# Designing a minibinder against a bacterial DUF374 domain-containing protein

Target, a DUF374 domain-containing protein: MMTERQWQWVGLLGSWIIRLIFSTARIRCEGPPLERLRMLNRRGQFIAAIWHSRILIFSHLYRGWKASILVSRSDDGEIIARILQRQGFETVRGSTNKGGRQALALLIRKIREGGSAVMIPDGPQGPRCRVQPGIILLAQKTGVPIYPMSYSARHAKIFSSWDRFMLPRPFTECCVVYGDPIRVPADADENVRADYRRRLEDALCAITLKADRYFGRVTDGCHD

Starting binder: MEREERRRYYRYYLEILELFARELAELIEELDDNDDNRIFREFLKAAYEILEEFIKAFRRYLKQ

The two are predicted to dock like this:
């Protein structure tokens, strides 16, 4: 597999490219202002939910965020983790499978210690734009709300091997969209949890489509 | 004066960017084209494309 030197290259080059892209970008936000989200993170706890393909801008916007991000142990996950570490985030790596019990327990512990969390609900092995159950269980066990987040860019490269990862081009416009918070009842049974999984999935797809439509992207939403 | 000094800085930075682009292209070509390197190669290719867009922007500025 990739060497540690190659991973270090990914982190360095990726963080430099993120800085290059977003220093030249025009960023518009639909929803609560960035400062309000920073205040929410300082005063309360939440779980940010972001599709794997749409996480890049948030690494820039929320540098210094008091949040642990769950990233799978896959190669795609390692790319994101190495870049996010250079951006100043804390990463939590799972075991040999997505949403493993150990990774979830670590996130629960971090939330109990007063932090917030970021989860990528569709993971690198997909299917793309399908919410895995772990984020619903995390929200249920901690009582902490889920905030859906997404973005789009007018001009971007879409990677096929990275589950259609969006990489904005330099000098492009970006649009960030936030969804309403989702609270999972503490007493939710399996059927209720499945319903909330679908609600989160629909919310993430809807805000991603809204962001894409801002730039006339018709086909790059969820459920292609 | 100040304009000419800024253009001299931009020429210097353009030379550095062009050197880095060549090194990146050589790295991409030196990596075995197999499943083990596929993701890294694709990442490097995307990075190279973005770097070339910035180089073009600097060249355009210097050629006004």
């Amino acid at each position: 597999m990739m060497t540690e030197r190659q991973w270090q290259w990914v982190g360095l080059l990726g963080s430099w490219i993120i800085r290059l892209i977003f220093s030249t970008a025009r960023i518009r936000c639909e929803g609560p202002p960035l400062e309000r989200l920073r205040m929410l993170n300082r005063r309360g706890q939440f779980i940010a939910a972001i599709w794997h393909s749409r996480i890049l801008i948030f690494s820039h916007l929320y540098r210094g965020w008091k949040a642990s991000i769950l990233v799978s142990r896959s190669d795609d996950g390692e790319i994101i983790a190495r870049i996010l570490q250079r951006q100043g985030f804390e990463t939590v790596r799972g075991s040999t499978n997505k949403g493993g019990r150990q990774a979830l327990a670590l996130l629960i512990r971090k939330i109990r210690e007063g932090g917030s969390a970021v989860m990528i609900p569709d993971g690198p092995q997909g299917p793309r734009c399908r919410v895995q159950p772990g984020i619903i269980l995390l929200a249920q066990k901690t009582g902490v709300p889920i905030y859906p987040m997404s973005y789009s860019a007018r001009h971007a490269k879409i990677f096929s091997s990275w589950d259609r990862f969006m990489l904005p081009r330099p000098f492009t416009e970006c649009c960030v969209v936030y969804g309403d918070p989702i609270r999972v009842p503490a007493d939710a049974d399996e059927n209720v949890r499945a319903d909330y999984r679908r609600r989160l999935e629909d919310a993430l797809c809807a805000i991603t489509l809204k962001a894409d439509r801002y730039f006339g992207r018709v086909t790059d939403g969820c459920h292609d | 004066m100040e304009r000419e000094e800024r253009r001299r800085y931009y020429r210097y930075y353009l030379e550095i960017l062009e050197l880095f682009a060549r090194e990146l292209a050589e790295l991409i070509e030196e990596l075995d084209d197999n499943d083990d390197n596929r993701i890294f190669r694709e990442f490097l290719k995307a990075a190279y494309e973005i770097l070339e867009e910035f180089i073009k922007a600097f060249r355009r500025y210097l050629k006004q």

All structures and outcomes here are predictions drawn from modeled interfaces, not measurements.

## Trial 1

The binder's first helix takes two edits, phenylalanine 20 to tyrosine and leucine 24 to isoleucine. Their earlier contacts are unknown because the starting design cannot be placed reliably on the target. The result is expected to be a stronger binder and becomes the parent, the design on which further edits are made. Tyr20 meets target Trp16 and Ile24 meets target Leu13, plausibly covering a hydrophobic patch, though neither edit can be credited alone.

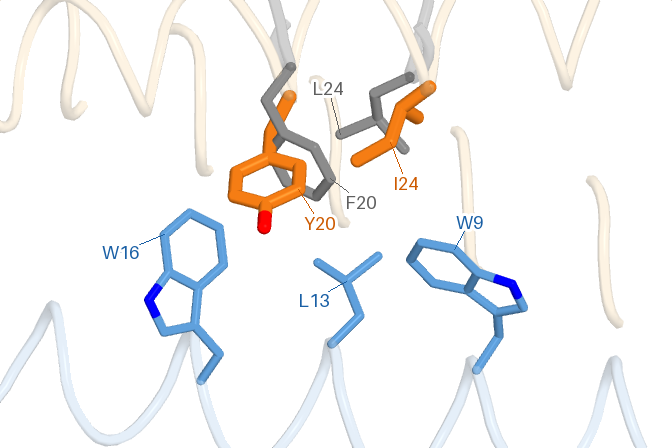
Phenylalanine 20 to tyrosine and leucine 24 to isoleucine, with old side chains gray, new ones orange, and target Trp9, Leu13 and Trp16 blue. Throughout, dashed lines are the polar contacts of just the one model drawn; the discussion ignores those that don't recur across predictions.

## Trial 2

In the second helix, phenylalanine 54, which rests against target Leu20, Ile21 and Pro170, changes to leucine. A weaker binder is expected, so the parent stays. No reliable placement emerges, suggesting that this parent needs the broad ring to settle on those nonpolar residues.

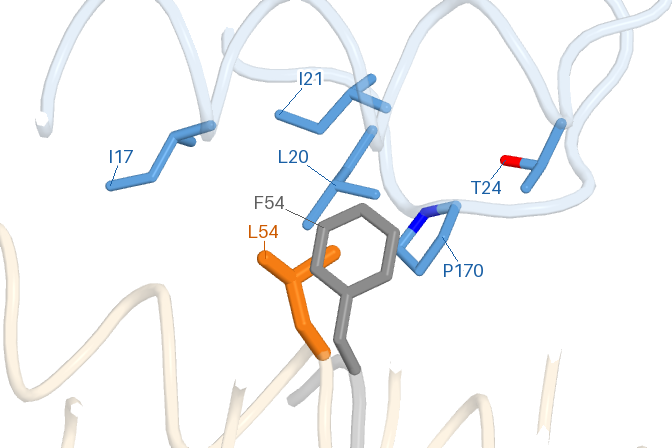
Phenylalanine 54 to leucine, near target Leu20, Ile21 and Pro170.

## Trial 3

Isoleucine 24, in contact with target Leu13, changes to valine. Expected binding is about the same, and isoleucine is kept. The shorter valine only grazes Leu13, so that contact probably contributes little.

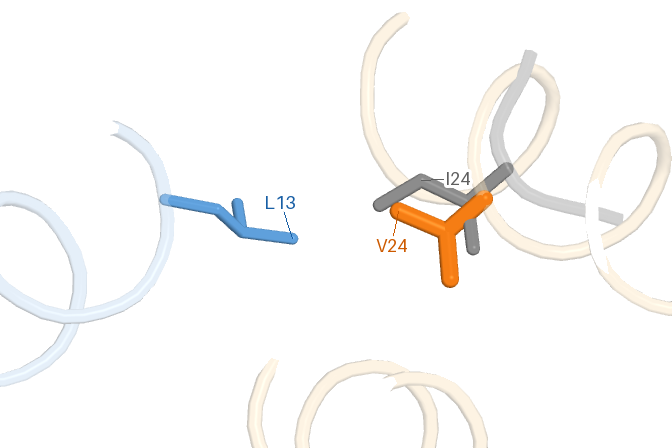
Isoleucine 24 to valine, beside target Leu13.

## Trial 4

The edit is leucine 27 to methionine, at a first-helix position with no lasting target contact. This design is expected to be a stronger binder and is the new parent. Met27 reaches target Trp9, probably because its longer, flexible side chain can lie against the indole ring.

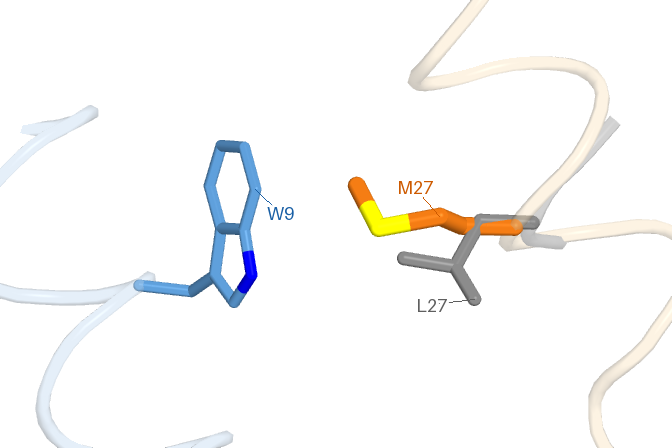
Leucine 27 to methionine, beside target Trp9.

## Trial 5

The second helix takes phenylalanine 43 to tyrosine and isoleucine 50 to tryptophan. Phe43 touches target Val10, Leu13 and Ile79, while Ile50 touches target Ile17 and Leu167. The pair is expected to make a far weaker binder and is dropped. The model no longer finds a dependable arrangement. A hydroxyl in greasy surroundings or an oversized indole could be responsible.

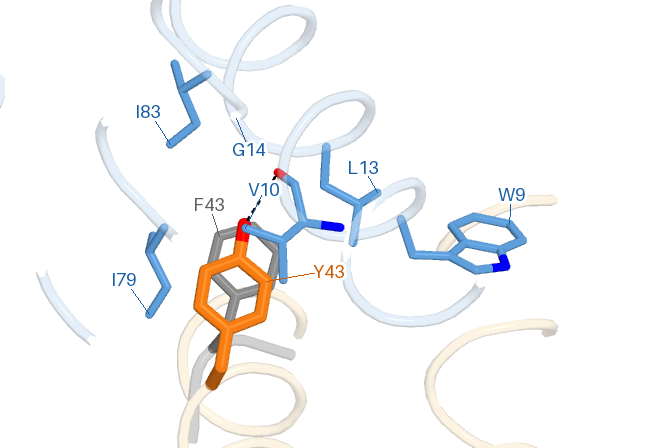
Phenylalanine 43 to tyrosine, near target Val10, Leu13 and Ile79.

## Trial 6

Tyrosine 13, on the first helix and without a persistent target contact, changes to asparagine. The expectation is a stronger binder, and the edit is carried forward. Asn13 has no persistent contact either, so the contacts do not explain the gain.

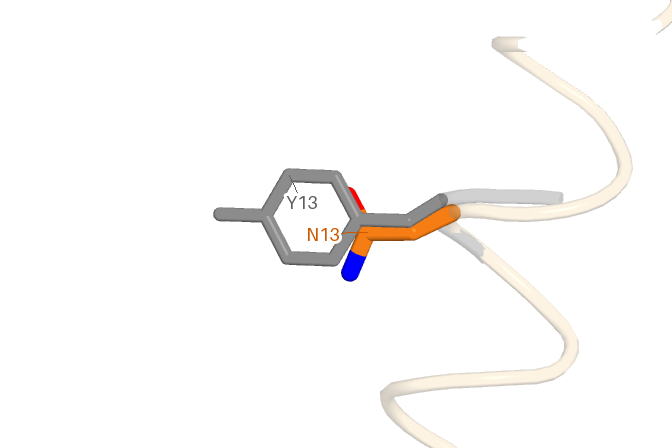
Tyrosine 13 to asparagine, with no target residue close enough to draw.

## Trial 7

The edits are leucine 51 to phenylalanine and phenylalanine 58 to glutamine, both in the second helix. Leu51 lies against target Trp16, and Phe58 against target Thr24 and Phe171. A far weaker binder is expected, and neither edit is kept. The binder's placement becomes uncertain. Losing the ring beside Phe171 is a plausible cause, but is not tested alone.

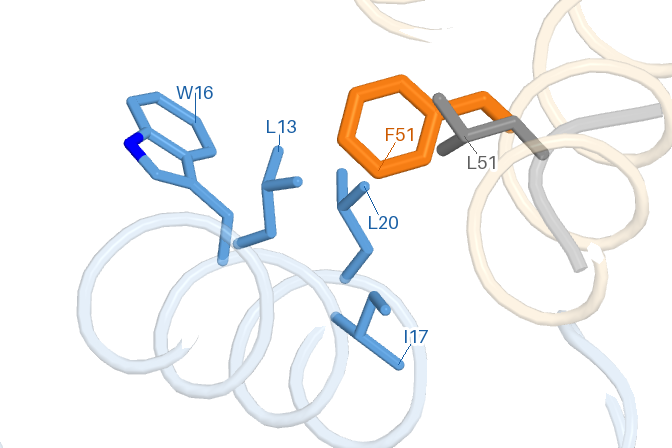
Leucine 51 to phenylalanine, near target Trp16 and Ile17.

## Trial 8

Glutamate 53 changes to phenylalanine. This second-helix glutamate lies along target Arg169 and Pro170 and forms a salt bridge with the arginine. The variant is expected to be a far weaker binder, leaving the parent in place. Phe53 touches the same residues but cannot pair with a positive charge, which points to the salt bridge as the valuable interaction.

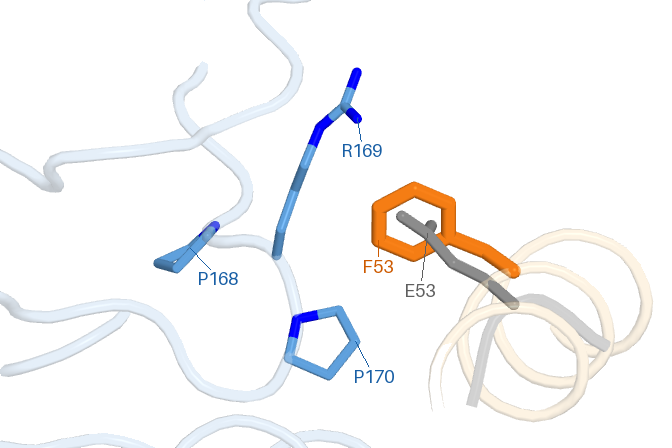
Glutamate 53 to phenylalanine, beside target Arg169 and Pro170.

## Trial 9

Isoleucine 50 to tyrosine is combined with leucine 51 to phenylalanine. Ile50 contacts target Ile17 and Leu167, and Leu51 contacts target Trp16. Little change in binding is expected, so the parent stands.

Tyr50 adds target Ile21 and a hydrogen bond to the backbone of target Pro168, while Phe51 adds target Ile17. Binder Ile16 now reaches target Trp16, but binder Leu17 loses it and binder Ile39 leaves target Ile79. Gains and losses may cancel. Since Phe51 is tolerated here, glutamine 58 becomes the likelier cause in trial 7.

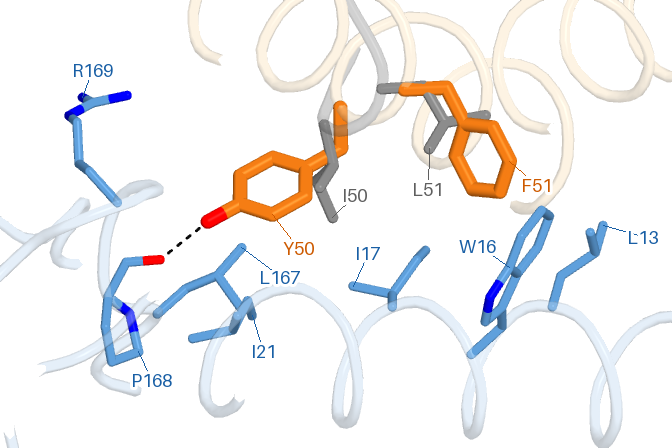
Isoleucine 50 to tyrosine and leucine 51 to phenylalanine, near target Trp16, Ile17, Leu167 and Pro168.

## Trial 10

The edits are isoleucine 16 to threonine and phenylalanine 58 to tyrosine. Ile16 has no regular target contact, while Phe58 touches target Thr24 and Phe171. Together they are expected to give a stronger binder, which takes over as parent. Thr16 remains off the target, Tyr58 keeps only Phe171, and binder Asn37 gains a hydrogen bond to target Gln6. Position 58 stays aromatic, but the source of the gain is unclear.

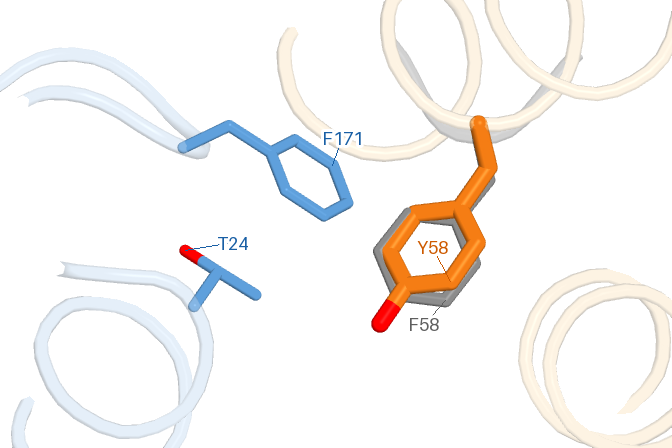
Phenylalanine 58 to tyrosine, beside target Thr24 and Phe171.

## Trial 11

Leucine 17, which faces target Trp16 and Leu20 from the first helix, changes to alanine. The design is expected to be a stronger binder and replaces the parent.

Ala17 retains only Trp16, but binder Tyr10, Thr16 and Tyr20 gain target Thr24, Trp16 and Trp9, respectively. Binder Asn37 loses its hydrogen bond, and Ala47 and Phe54 lose contact with target Leu13 and Thr24. A smaller residue may let the first helix seat more closely.

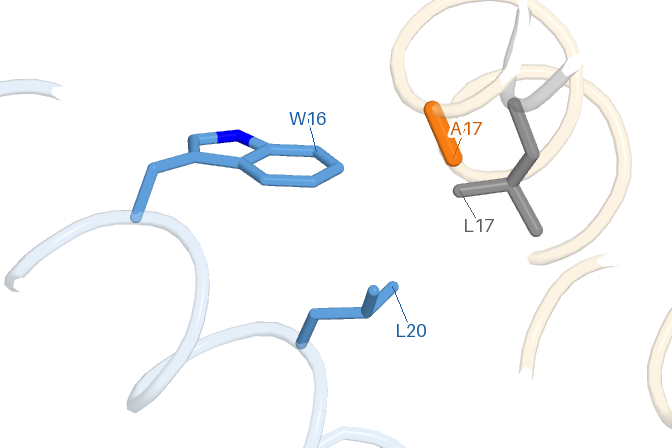
Leucine 17 to alanine, near target Trp16 and Leu20.

## Trial 12

Alanine 17 to serine comes with tyrosine 20 to leucine. Ala17 touches target Trp16, and Tyr20 spans target Trp9, Leu13 and Trp16. A stronger binder is expected, and both edits are carried forward.

Ser17 hydrogen-bonds to Trp16, while Leu20 keeps the tyrosine's partners. Binder Tyr9 and Asn13 gain hydrogen bonds to target Arg19, although Ile50 and Leu51 lose some nonpolar contacts. The added polar interactions may explain the gain, which cannot be assigned to either edit.

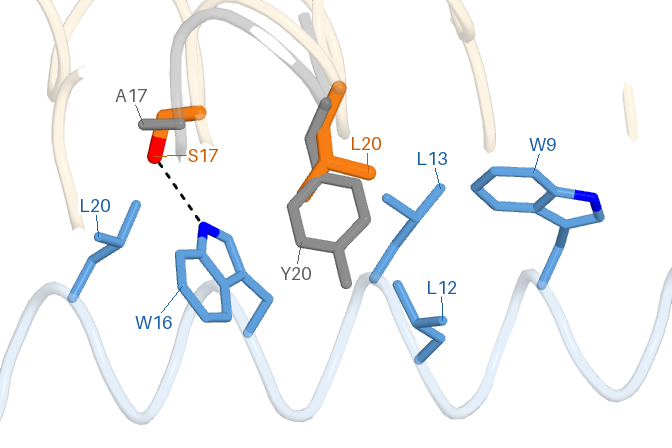
Alanine 17 to serine and tyrosine 20 to leucine, near target Trp9, Leu13 and Trp16.

## Trial 13

The edits are isoleucine 24 to alanine and phenylalanine 54 to leucine. Ile24 touches target Leu13, and Phe54 sits among target Leu20, Ile21, Leu167 and Pro170. Binding is expected to be roughly unchanged, and the parent is retained.

Ala24 leaves the target, Leu54 loses Leu167, and the hydrogen bonds to target Arg19 disappear. Binder Glu23, Leu51 and Ala57 pick up target Trp9, Ile17 and Phe171, perhaps compensating. Leucine 54 was costly in trial 2, so its effect apparently depends on the surrounding design.

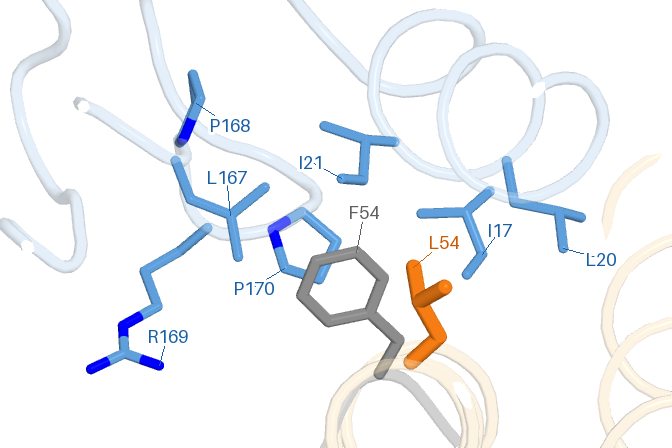
Phenylalanine 54 to leucine, among target Leu20, Ile21, Leu167 and Pro170.

## Trial 14

This trial pairs asparagine 13 to tyrosine with serine 17 to glutamine. Asn13 hydrogen-bonds to target Arg19 and Ser23 and touches target Leu20, while Ser17 hydrogen-bonds to target Trp16. The result is expected to be a far weaker binder and is discarded.

Tyr13 leans on target Trp16 and Leu20, and Gln17 on target Leu20, but neither keeps its predecessor's hydrogen bonding. Binder Tyr9 also loses Arg19 and Ser23. Larger side chains probably hold the helix away, consistent with trials 6 and 11.

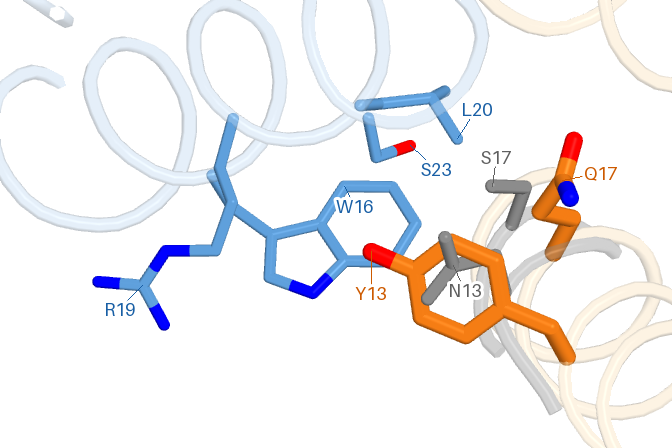
Asparagine 13 to tyrosine and serine 17 to glutamine, near target Trp16, Arg19, Leu20 and Ser23.

## Trial 15

Phenylalanine 43, against target Val10, Leu13 and Ile79, changes to isoleucine. The variant is expected to bind about as well as the parent, which stays. Ile43 keeps Val10 and Ile79 and exchanges Leu13 for target Met2, with minor shifts elsewhere. This site seems to need nonpolar character more than a ring.

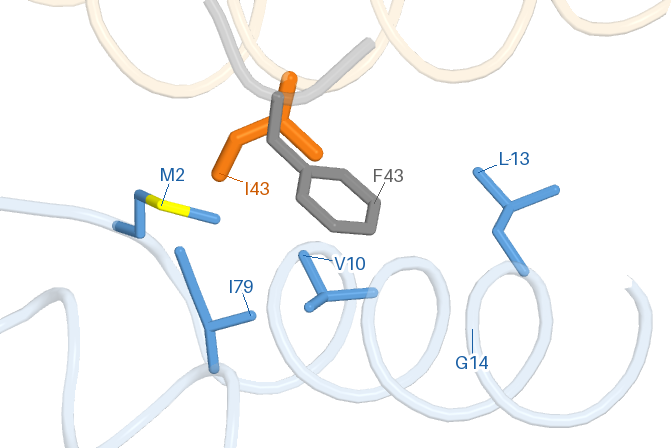
Phenylalanine 43 to isoleucine, near target Met2, Val10, Leu13 and Ile79.

## Trial 16

The edits are methionine 27 to tyrosine and phenylalanine 40 to serine. Met27 touches target Trp9, while Phe40, in the second helix, covers target Met2, Gln6, Trp9 and Val10. A weaker binder is expected, so both are set aside.

Tyr27 spreads over target Arg5, Gln6 and Trp9. Ser40 hydrogen-bonds to Gln6 but gives up Trp9 and Val10, and binder Leu20 and Phe43 lose target Leu13. New contacts may not repay the lost hydrophobic cover, though either edit could be responsible.

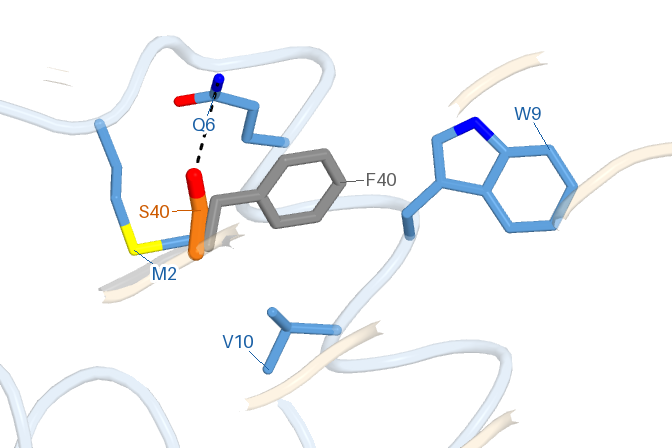
Phenylalanine 40 to serine, near target Met2, Gln6, Trp9 and Val10.

## Trial 17

Tyrosine 9 to leucine accompanies alanine 46 to leucine. Tyr9 lies against target Arg19 and Ser23 and hydrogen-bonds to the arginine, while Ala46 has no stable target contact. Expected binding stays about level, and the edits are not adopted. Leu9 merely brushes Arg19, while Leu46 reaches target Phe159, possibly offsetting the loss.

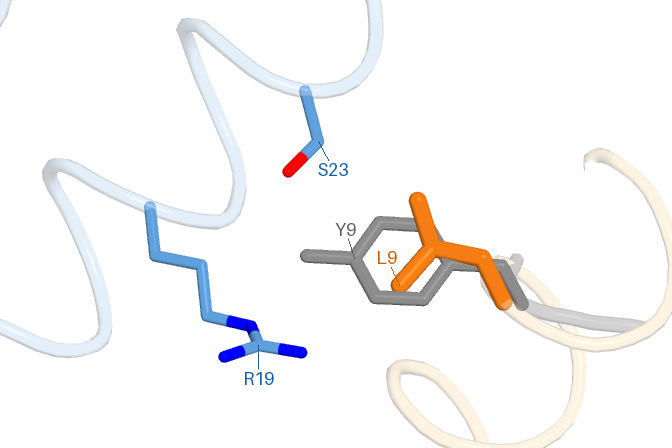
Tyrosine 9 to leucine, near target Arg19 and Ser23.

## What the target wants

The best design comes from trial 12 and is expected to be a far stronger binder than the start, with a confidently modeled interface.

Final binder: MEREERRRYYRYNLETSELLAREIAEMIEELDDNDDNRIFREFLKAAYEILEEFIKAYRRYLKQ

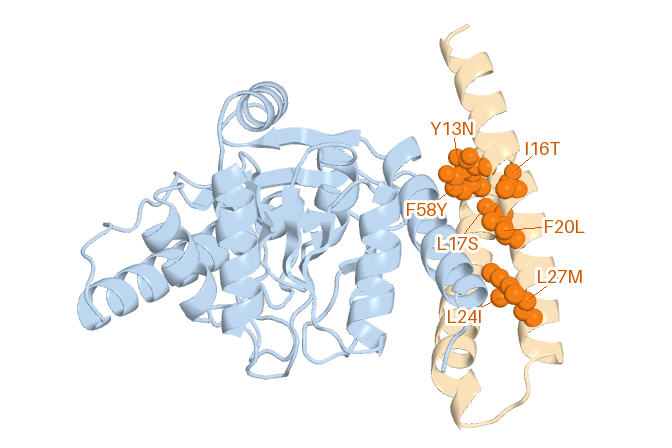
The final complex, with the target pale blue, the binder pale orange, and side chains that differ from the start as orange spheres.

On the binder's first helix, the predictions favor compact polar residues at 13 and 17: asparagine toward target Arg19 and Ser23, and serine toward target Trp16. Nonpolar Leu20 and Met27 cover the target's surface around Trp9, while position 24 tolerates smaller side chains.

On the second helix, they favor hydrophobic residues at 40 and 43 around target Val10, at 50 against target Ile17 and Leu167, and at 54 against target Leu20, Ile21 and Pro170, where phenylalanine is the safer choice. Glutamate at 53 pairs with target Arg169, and an aromatic ring at 58 meets target Phe171.

The predictions argue against losing that salt bridge or adding bulk at 13 and 17. Serine at 40, tyrosine at 27 or 43, tryptophan at 50 and glutamine at 58 also call for caution, although each was tried only alongside another edit.